Minibinder design against GutM

The target was the transcriptional regulator GutM from Eubacteriales.

Target sequence: MNSALMFGICLAAALFLQTWGSLVQYRRVTRDYQEIRKRNAVVSVGKSTYRGMNRTAVLGFNSSGILNEAYILSGITVFAKLKPLSGHDGEHYSAVKDYYSKDKRMACVVQAVRYMEGSYD

Starting binder sequence: DPPDEIVREFLEENIKLFEELLEVVAELAAAAEAIKKNPSPDAAKELAATLRKLLKLAEKVLEQFFGQGDFRSEILQRPHDDDFVDVNDDD

The two are predicted to dock like this:
Amino acid sequence: MNSALMFGICLAAALFLQTWGSLVQYRRVTRDYQEIRKRNAVVSVGKSTYRGMNRTAVLGFNSSGILNEAYILSGITVFAKLKPLSGHDGEHYSAVKDYYSKDKRMACVVQAVRYMEGSYD
Amino acid sequence: DPPDEIVREFLEENIKLFEELLEVVAELAAAAEAIKKNPSPDAAKELAATLRKLLKLAEKVLEQFFGQGDFRSEILQRPHDDDFVDVNDDD
């Protein structure tokens, strides 16, 4: 009997921590996004699913379509955060798209490029 | 800043689930006290019903952990239907 009451209390605590953690994650990711937006002329967000997990890419470009910075949000918990995707700084968006065009893990990056292509002539 | 619609819906859903959980915990405490006071088939039946409610809520909490994807998939949602592209208009 005390075990069932303890389980209920732990479940309530877990729900509270999940809710709080989700709100903290939302605030952190939103703040990081706004800072990325300040540093870049164009910011594009792409989303995809890989092995049942949602992945989100945030790509920042200058006015000429050159990648300044890129980030990936991946994971199944409230601890997930925007992690830098390195190796493409200074590349034109078409080169970034071509590099990842057949990489299913990074389909979110290709989608982000597709969304922003219409912003350039 | 007021939370956007996504955060509001998320909070409302979780507050409702939390309230349901607290109600079931209170019912469980009452059922446990009743069976201590007068062990009976009716008291045991009420306790079992309350435990089943708790297990169903536990399933919903587990679904929140696995199904966090709805909230996470909308974390970077914007007010308009543009394809998640922001153009910075140098303020």
């Amino acid at each position: 009997m005390n075990s069932a009451l303890m389980f209920g209390i732990c479940l309530a605590a877990a729900l509270f921590l999940q809710t709080w953690g989700s709100l903290v994650q939302y605030r952190r990711v939103t703040r990081d996004y706004q800072e990325i937006r300040k540093r870049n002329a164009v910011v594009s967000v792409g989303k995809s699913t890989y092995r049942g997990m949602n992945r989100t890419a945030v790509l920042g470009f200058n006015s000429s379509g050159i990648l300044n910075e890129a980030y990936i949000l991946s994971g199944i918990t409230v601890f997930a955060k925007l992690k830098p995707l390195s190796g493409h700084d200074g590349e034109h968006y078409s080169a970034v798209k071509d590099y990842y065009s057949k990489d299913k893990r990074m389909a979110c990056v290709v989608q982000a490029v597709r969304y922003m292509e219409g912003s350039y002539d | 800043d007021p939370p956007d619609e996504i955060v509001r819906e998320f909070l409302e859903e979780n507050i409702k689930l939390f309230e349901e959980l607290l109600e079931v915990v209170a019912e469980l405490a009452a059922a446990a006290e009743a069976i201590k006071k007068n062990p009976s088939p009716d008291a045991a039946k009420e306790l079992a019903a309350t435990l089943r409610k708790l297990l169903k809520l536990a399933e919903k909490v587990l679904e929140q952990f696995f199904g966090q994807g709805d909230f996470r998939s909308e974390i970077l949602q914007r007010p308009h239907d543009d394809d998640f592209v922001d153009v910075n208009d140098d303020d």

All structures and effects on binding described here were computed predictions, not measurements.

The first step, Phe18Leu in the binder's first helix, left predicted binding as it was. Phe18 had rested against the target's Ala12 and Leu15, and the smaller leucine kept only Ala12. The aromatic ring seemed dispensable on this nonpolar stretch of helix. The starting design remained the baseline.

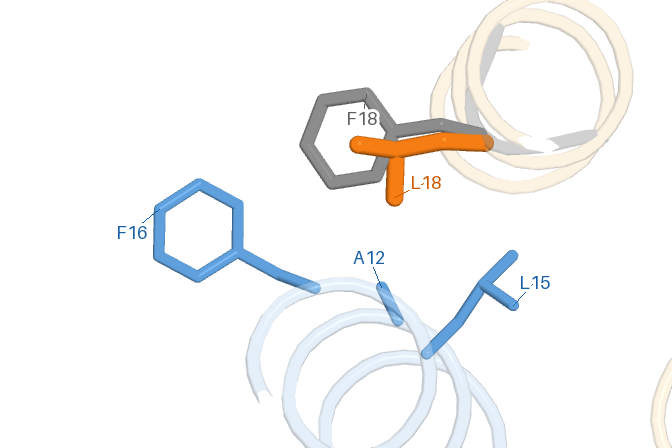
Phe18Leu with target Ala12, Leu15 and Phe16, showing the old side chain in gray, the new one in orange and target residues in blue. Each close-up shows one of several predicted models, with close polar atoms joined by dashes; the text counts only contacts that most of the models share.

Leu76Gln appeared detrimental to predicted binding and was dropped. Leu76, in the binder's second helix, had nestled among the target's Val29, Tyr33 and Val45, whereas the variant could not be placed reliably. A polar amide probably suited this hydrophobic patch poorly.

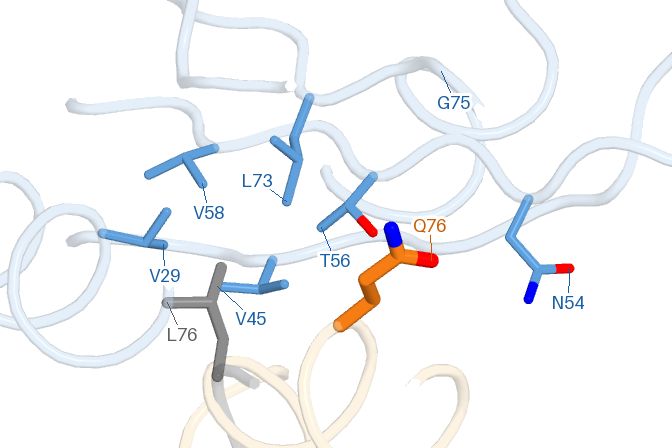
Leu76Gln overlaid on the earlier design's pose, with target Val29, Val45 and Val58.

For Phe84Thr, predicted binding was steady, and the baseline stood. Phe84 had lain against the target's strand residue Val45 and shared a backbone hydrogen bond with it. Threonine only grazed the target around Ala41 and Val42, so that pairing seemed to matter little in this design.

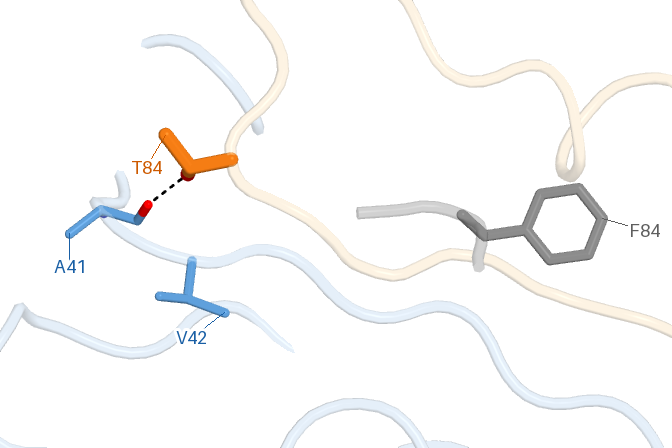
Phe84Thr with target Ala41 and Val42, the old binder overlaid on the new pose.

The Phe71Asp variant was predicted to bind far less strongly than the baseline and was discarded. Phe71 had covered the target's Ser22 and Tyr26, and no dependable pose emerged without it. A short, charged carboxylate presumably could not replace the broad surface that a ring offers to a tyrosine.

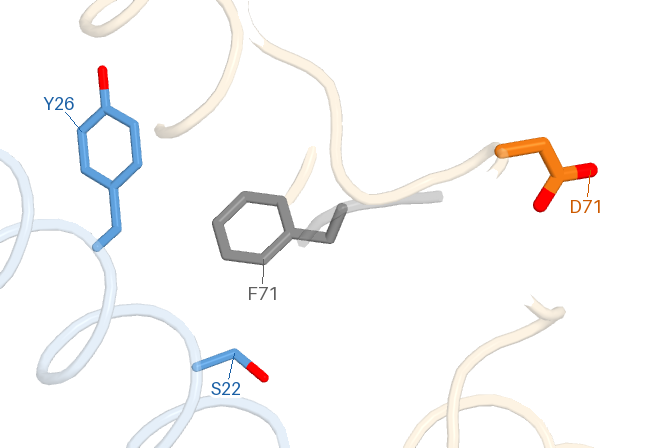
Phe71Asp overlaid on the earlier design's pose, with target Ser22 and Tyr26.

Leu21Met in the binder's first helix, with Arg72Tyr in its second, weakened predicted binding, and neither was kept. Leu21 had sat against the target's Leu11 and Ala12, while Arg72 had only brushed Gln25 and the region around Leu73. The variant's placement was uncertain, and the loss could not be assigned to either substitution.

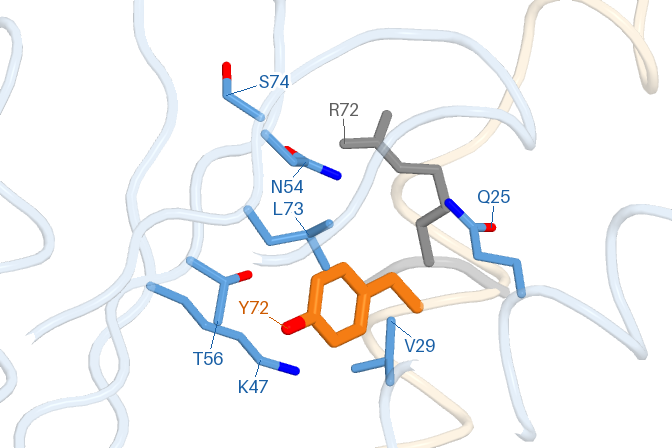
Arg72Tyr overlaid on the earlier design's pose, with target Gln25, Val29 and Leu73.

Leu17Asp with Gln68Ala appeared inconsequential for predicted binding, so the baseline stayed. Aspartate gave up most of Leu17's contact with the target's Leu15. Gln68 had lacked a stable partner, and alanine merely skimmed the target's Gln18. Both positions seemed peripheral in this pose, which could explain why a new charge was tolerated.

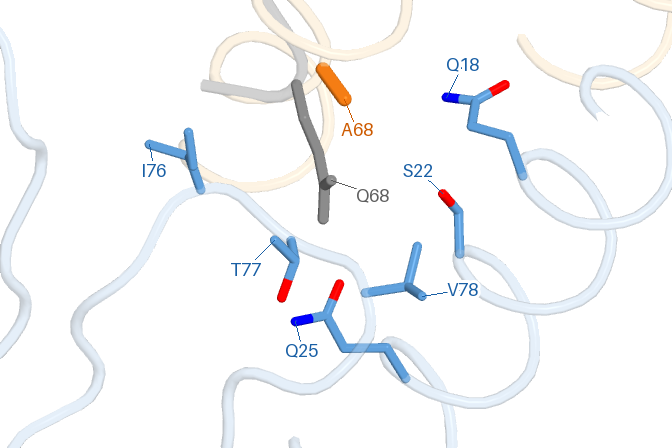
Gln68Ala with target Gln18, Ser22 and Gln25.

For Ser73Gln with Leu76Glu, predicted binding was far lower, and the pair was rejected. Ser73's backbone had hydrogen-bonded to the target's Lys47, but the variant had no reliable pose. Burying a charge in Leu76's hydrophobic site was a likely cause, consistent with Leu76Gln, although Gln73 may have contributed.

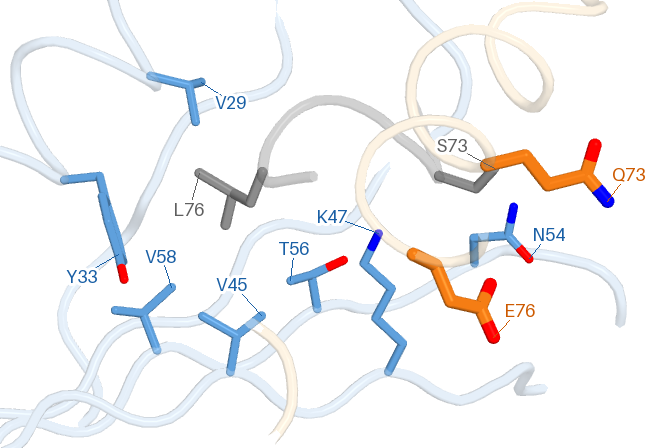
Leu76Glu and Ser73Gln overlaid on the earlier design's pose, with target Val29, Tyr33, Val45 and Lys47.

The variant carrying Asp4Glu and Pro79Leu was predicted to bind more strongly and became the baseline. Near the binder's N-terminus, Glu4 lost the hydrogen bond that Asp4 had made to the target's Tyr26. Pro79 had made no consistent contact, whereas Leu79 settled against the target's Thr30 and Tyr33. Leucine plausibly added nonpolar contact and suited a helix better than proline, though it was not tested alone. Elsewhere, the binder's Gln68 and Asp70 gained hydrogen bonds to the target's Ser22 and Asn54, respectively, and Phe84 lost its backbone pairing with the target.

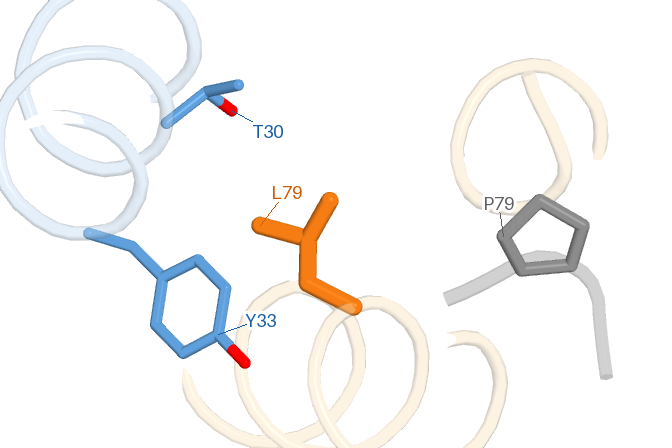
Pro79Leu with target Thr30 and Tyr33, the old binder overlaid on the new pose.

Arg72Tyr with Gln77Glu, both in the binder's second helix, left predicted binding unchanged and was not adopted. Arg72 had by now formed hydrogen bonds to the backbone of the target's Ser74, Gly75 and Thr77. Tyrosine traded these for packing on target residues including Gln25, Val29 and Leu82, plus a hydrogen bond to Asp32. Glu77 turned a glancing contact with the target's Lys47 into a salt bridge. Gains and losses may have cancelled.

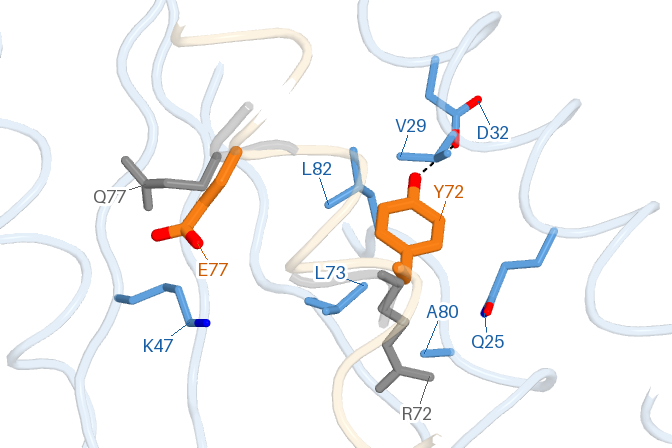
Arg72Tyr and Gln77Glu with target Gln25, Val29, Asp32, Lys47 and Leu82.

Ala32Glu appeared neutral for predicted binding, leaving the baseline in place. Ala32, in the binder's first helix, had touched the target's Met1, and glutamate hydrogen-bonded to Asn2 instead. This edge of the interface seemed to accept either a small nonpolar or a charged side chain.

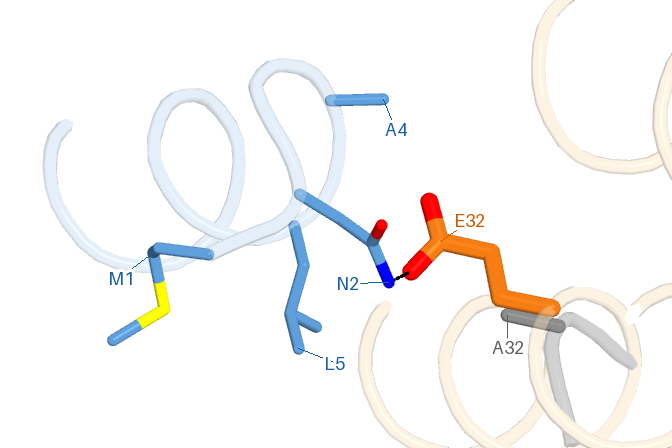
Ala32Glu with target Met1 and Asn2.

For Leu76Asp with Gln77Lys, predicted binding was much lower, and both were discarded. Leu76 had been enclosed by the target's Val29, Tyr33, Thr56 and Val58, and the variant gave no trustworthy pose. Aspartate probably fared as badly there as the other polar replacements. Lys77 may also have been repelled by the target's Lys47, which Gln77 had brushed.

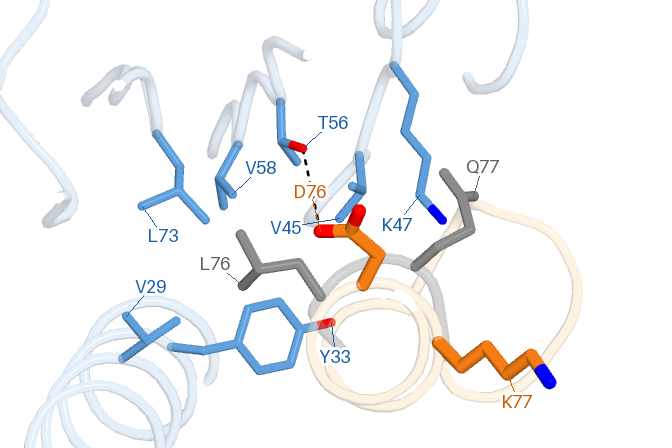
Leu76Asp and Gln77Lys with target Val29, Tyr33, Lys47, Thr56 and Val58.

The Val7Ala and Ile75Val variant was expected to bind more strongly and became the new baseline. These positions, one on each binder helix, touched the target's Tyr26 both before and after. The binder's Leu11 gained contact with the target's Thr19, and Phe18 with the target's Phe16. Smaller side chains may have let the helices seat better, but their separate effects were unknown.

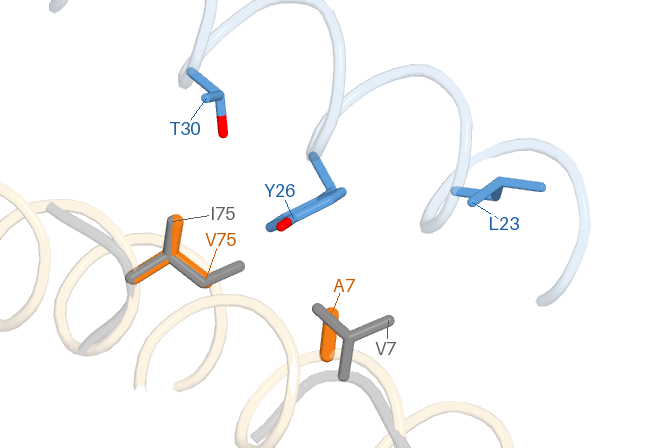
Ile75Val and Val7Ala with target Leu23, Tyr26 and Thr30.

Leu22Met in the binder's first helix, with Leu79Lys in its second, greatly weakened predicted binding and was not carried forward. Position 22 hardly reached the target's Ala12 with either side chain. Lys79 kept the target's Tyr33 but lost Thr30, and the binder's Phe18 and Leu76 also lost some packing. A charge in place of Leu79's branched nonpolar surface was the likelier cause, though it was not isolated.

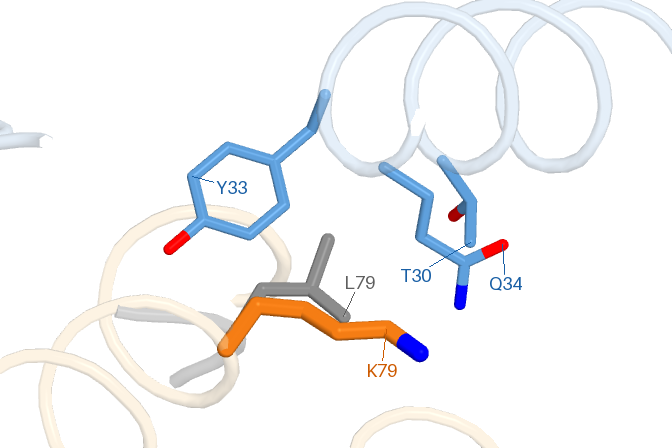
Leu79Lys with target Thr30, Tyr33 and Gln34.

Phe18Val with Leu51Met appeared to make no difference to predicted binding, and the baseline was retained. Val18 kept the target's Leu15 and Phe16 but lost Ala12, which the binder's Leu22 picked up. In the second helix, the longer Met51 packed against the target's Ala4, which Leu51 had scarcely reached. This nonpolar face seemed able to redistribute its packing.

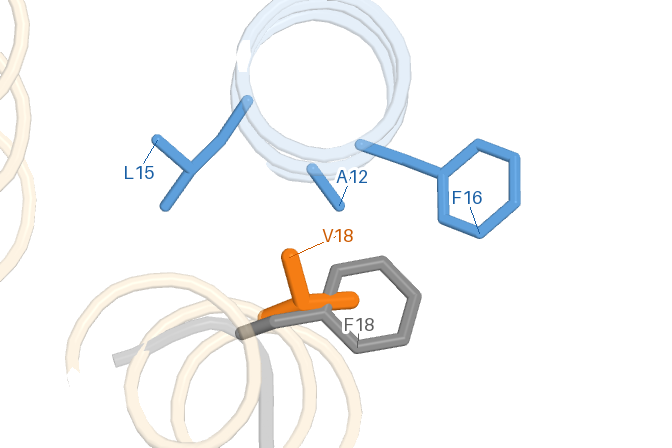
Phe18Val with target Ala12, Leu15 and Phe16.

For Phe18Leu, now tested on the current baseline, predicted binding was again steady, and Phe18 stayed. Leucine reached the target's Ala12, Leu15 and Phe16 just as phenylalanine had, supporting the idea that the site did not need a ring.

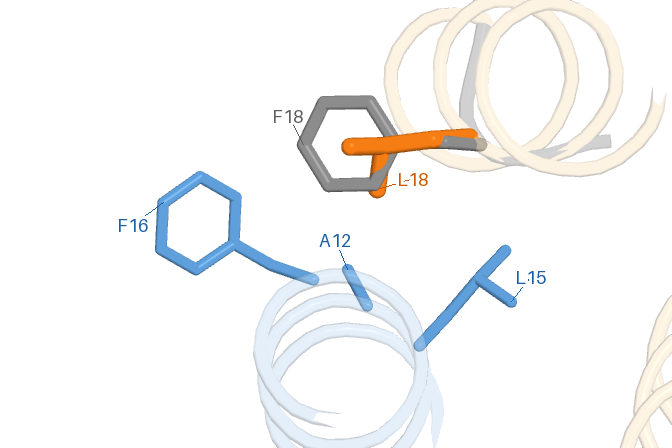
Phe18Leu with target Ala12, Leu15 and Phe16.

The His80Met variant was predicted to bind more strongly and took over as the baseline. Both side chains, in the binder's second helix, lay against the target's Ser44, Val45 and Tyr115. Flexible, nonpolar methionine probably fitted between strand and helix better than the polar imidazole. Nearby, the binder's Leu76 and Gln77 gained packing on the target's Val45, while Leu76 moved off Thr56 and Val58.

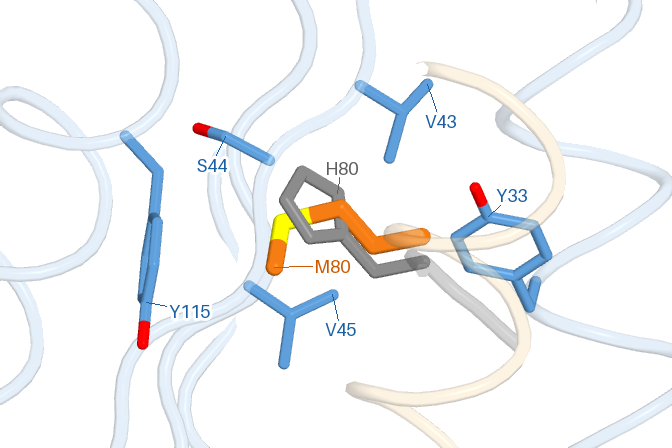
His80Met with target Ser44, Val45 and Tyr115.

Phe65Met with Arg72Ala, both in the binder's second helix, sharply weakened predicted binding and was rejected. Met65 kept the target's Ala14 and Gln18, adding a backbone hydrogen bond to the latter, but lost Leu15. Ala72 still touched the target's Leu73 but could not make arginine's hydrogen bonds to the Gly75 and Thr77 backbone. Either loss could have mattered. Tyrosine had earlier been tolerated at position 72 alongside Glu77, so any requirement there was probably for reach rather than charge.

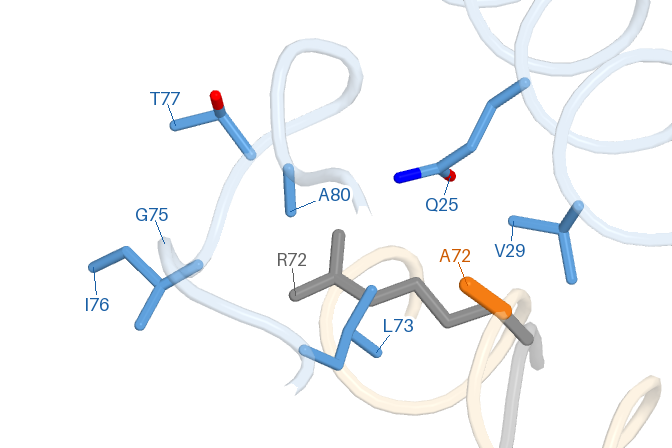
Arg72Ala with target Leu73, Gly75 and Thr77.

Pro3Trp with Phe84Met appeared highly detrimental to predicted binding, and the baseline was kept. Pro3 had only grazed the target's Tyr26, whereas tryptophan lay against Arg27 and Thr30. Met84 kept the target's Tyr115, lost Met116 and paired with the Val45 backbone. Meanwhile the binder's Ala7 came off the target's Tyr26, and Leu11 off the target's Thr19 and Leu23. The bulky indole may have displaced the first helix, but Met84 could not be excluded as a cause.

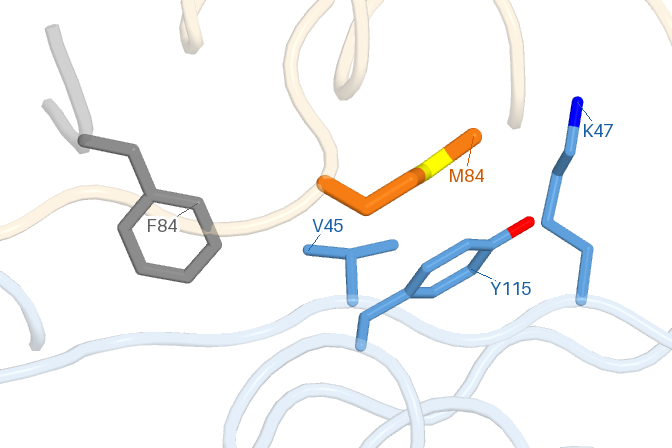
Phe84Met with target Val45, Lys47 and Tyr115, the old binder overlaid on the new pose.

The best design overall carried Asp4Glu, Val7Ala, Ile75Val, Pro79Leu and His80Met. It was predicted to bind far better than the starting design, with a confidently modelled interface.

Final binder sequence: DPPEEIAREFLEENIKLFEELLEVVAELAAAAEAIKKNPSPDAAKELAATLRKLLKLAEKVLEQFFGQGDFRSEVLQRLMDDDFVDVNDDD

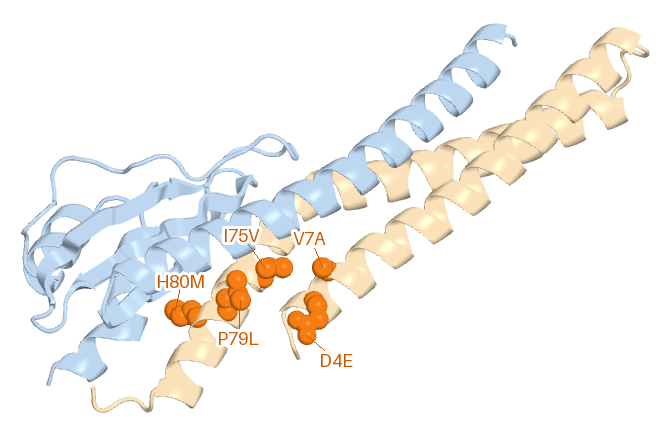
The whole final complex, with the target in pale blue, the binder in pale orange and side chains that differ from the start as orange spheres.

Overall, the predictions favored hydrophobic coverage of the target from Tyr26 to Tyr33 and across to Val45 and Tyr115. On the binder, that meant aromatic Phe71 against the target's Tyr26, Leu76 among its Val29, Tyr33 and Val45, Leu79 on its Thr30 and Tyr33, and Met80 between its Val45 and Tyr115. Small nonpolar residues at binder positions 7 and 75 were favored as a pair. Phe65 and a long, hydrogen-bonding side chain at 72 seemed worth retaining, while position 18 accepted several hydrophobic residues and positions 17 and 32 tolerated acids. The predictions argued against aspartate at 71 and polar or charged residues at 76 and, less certainly because they were tested in pairs, against lysine at 79 and bulk at position 3.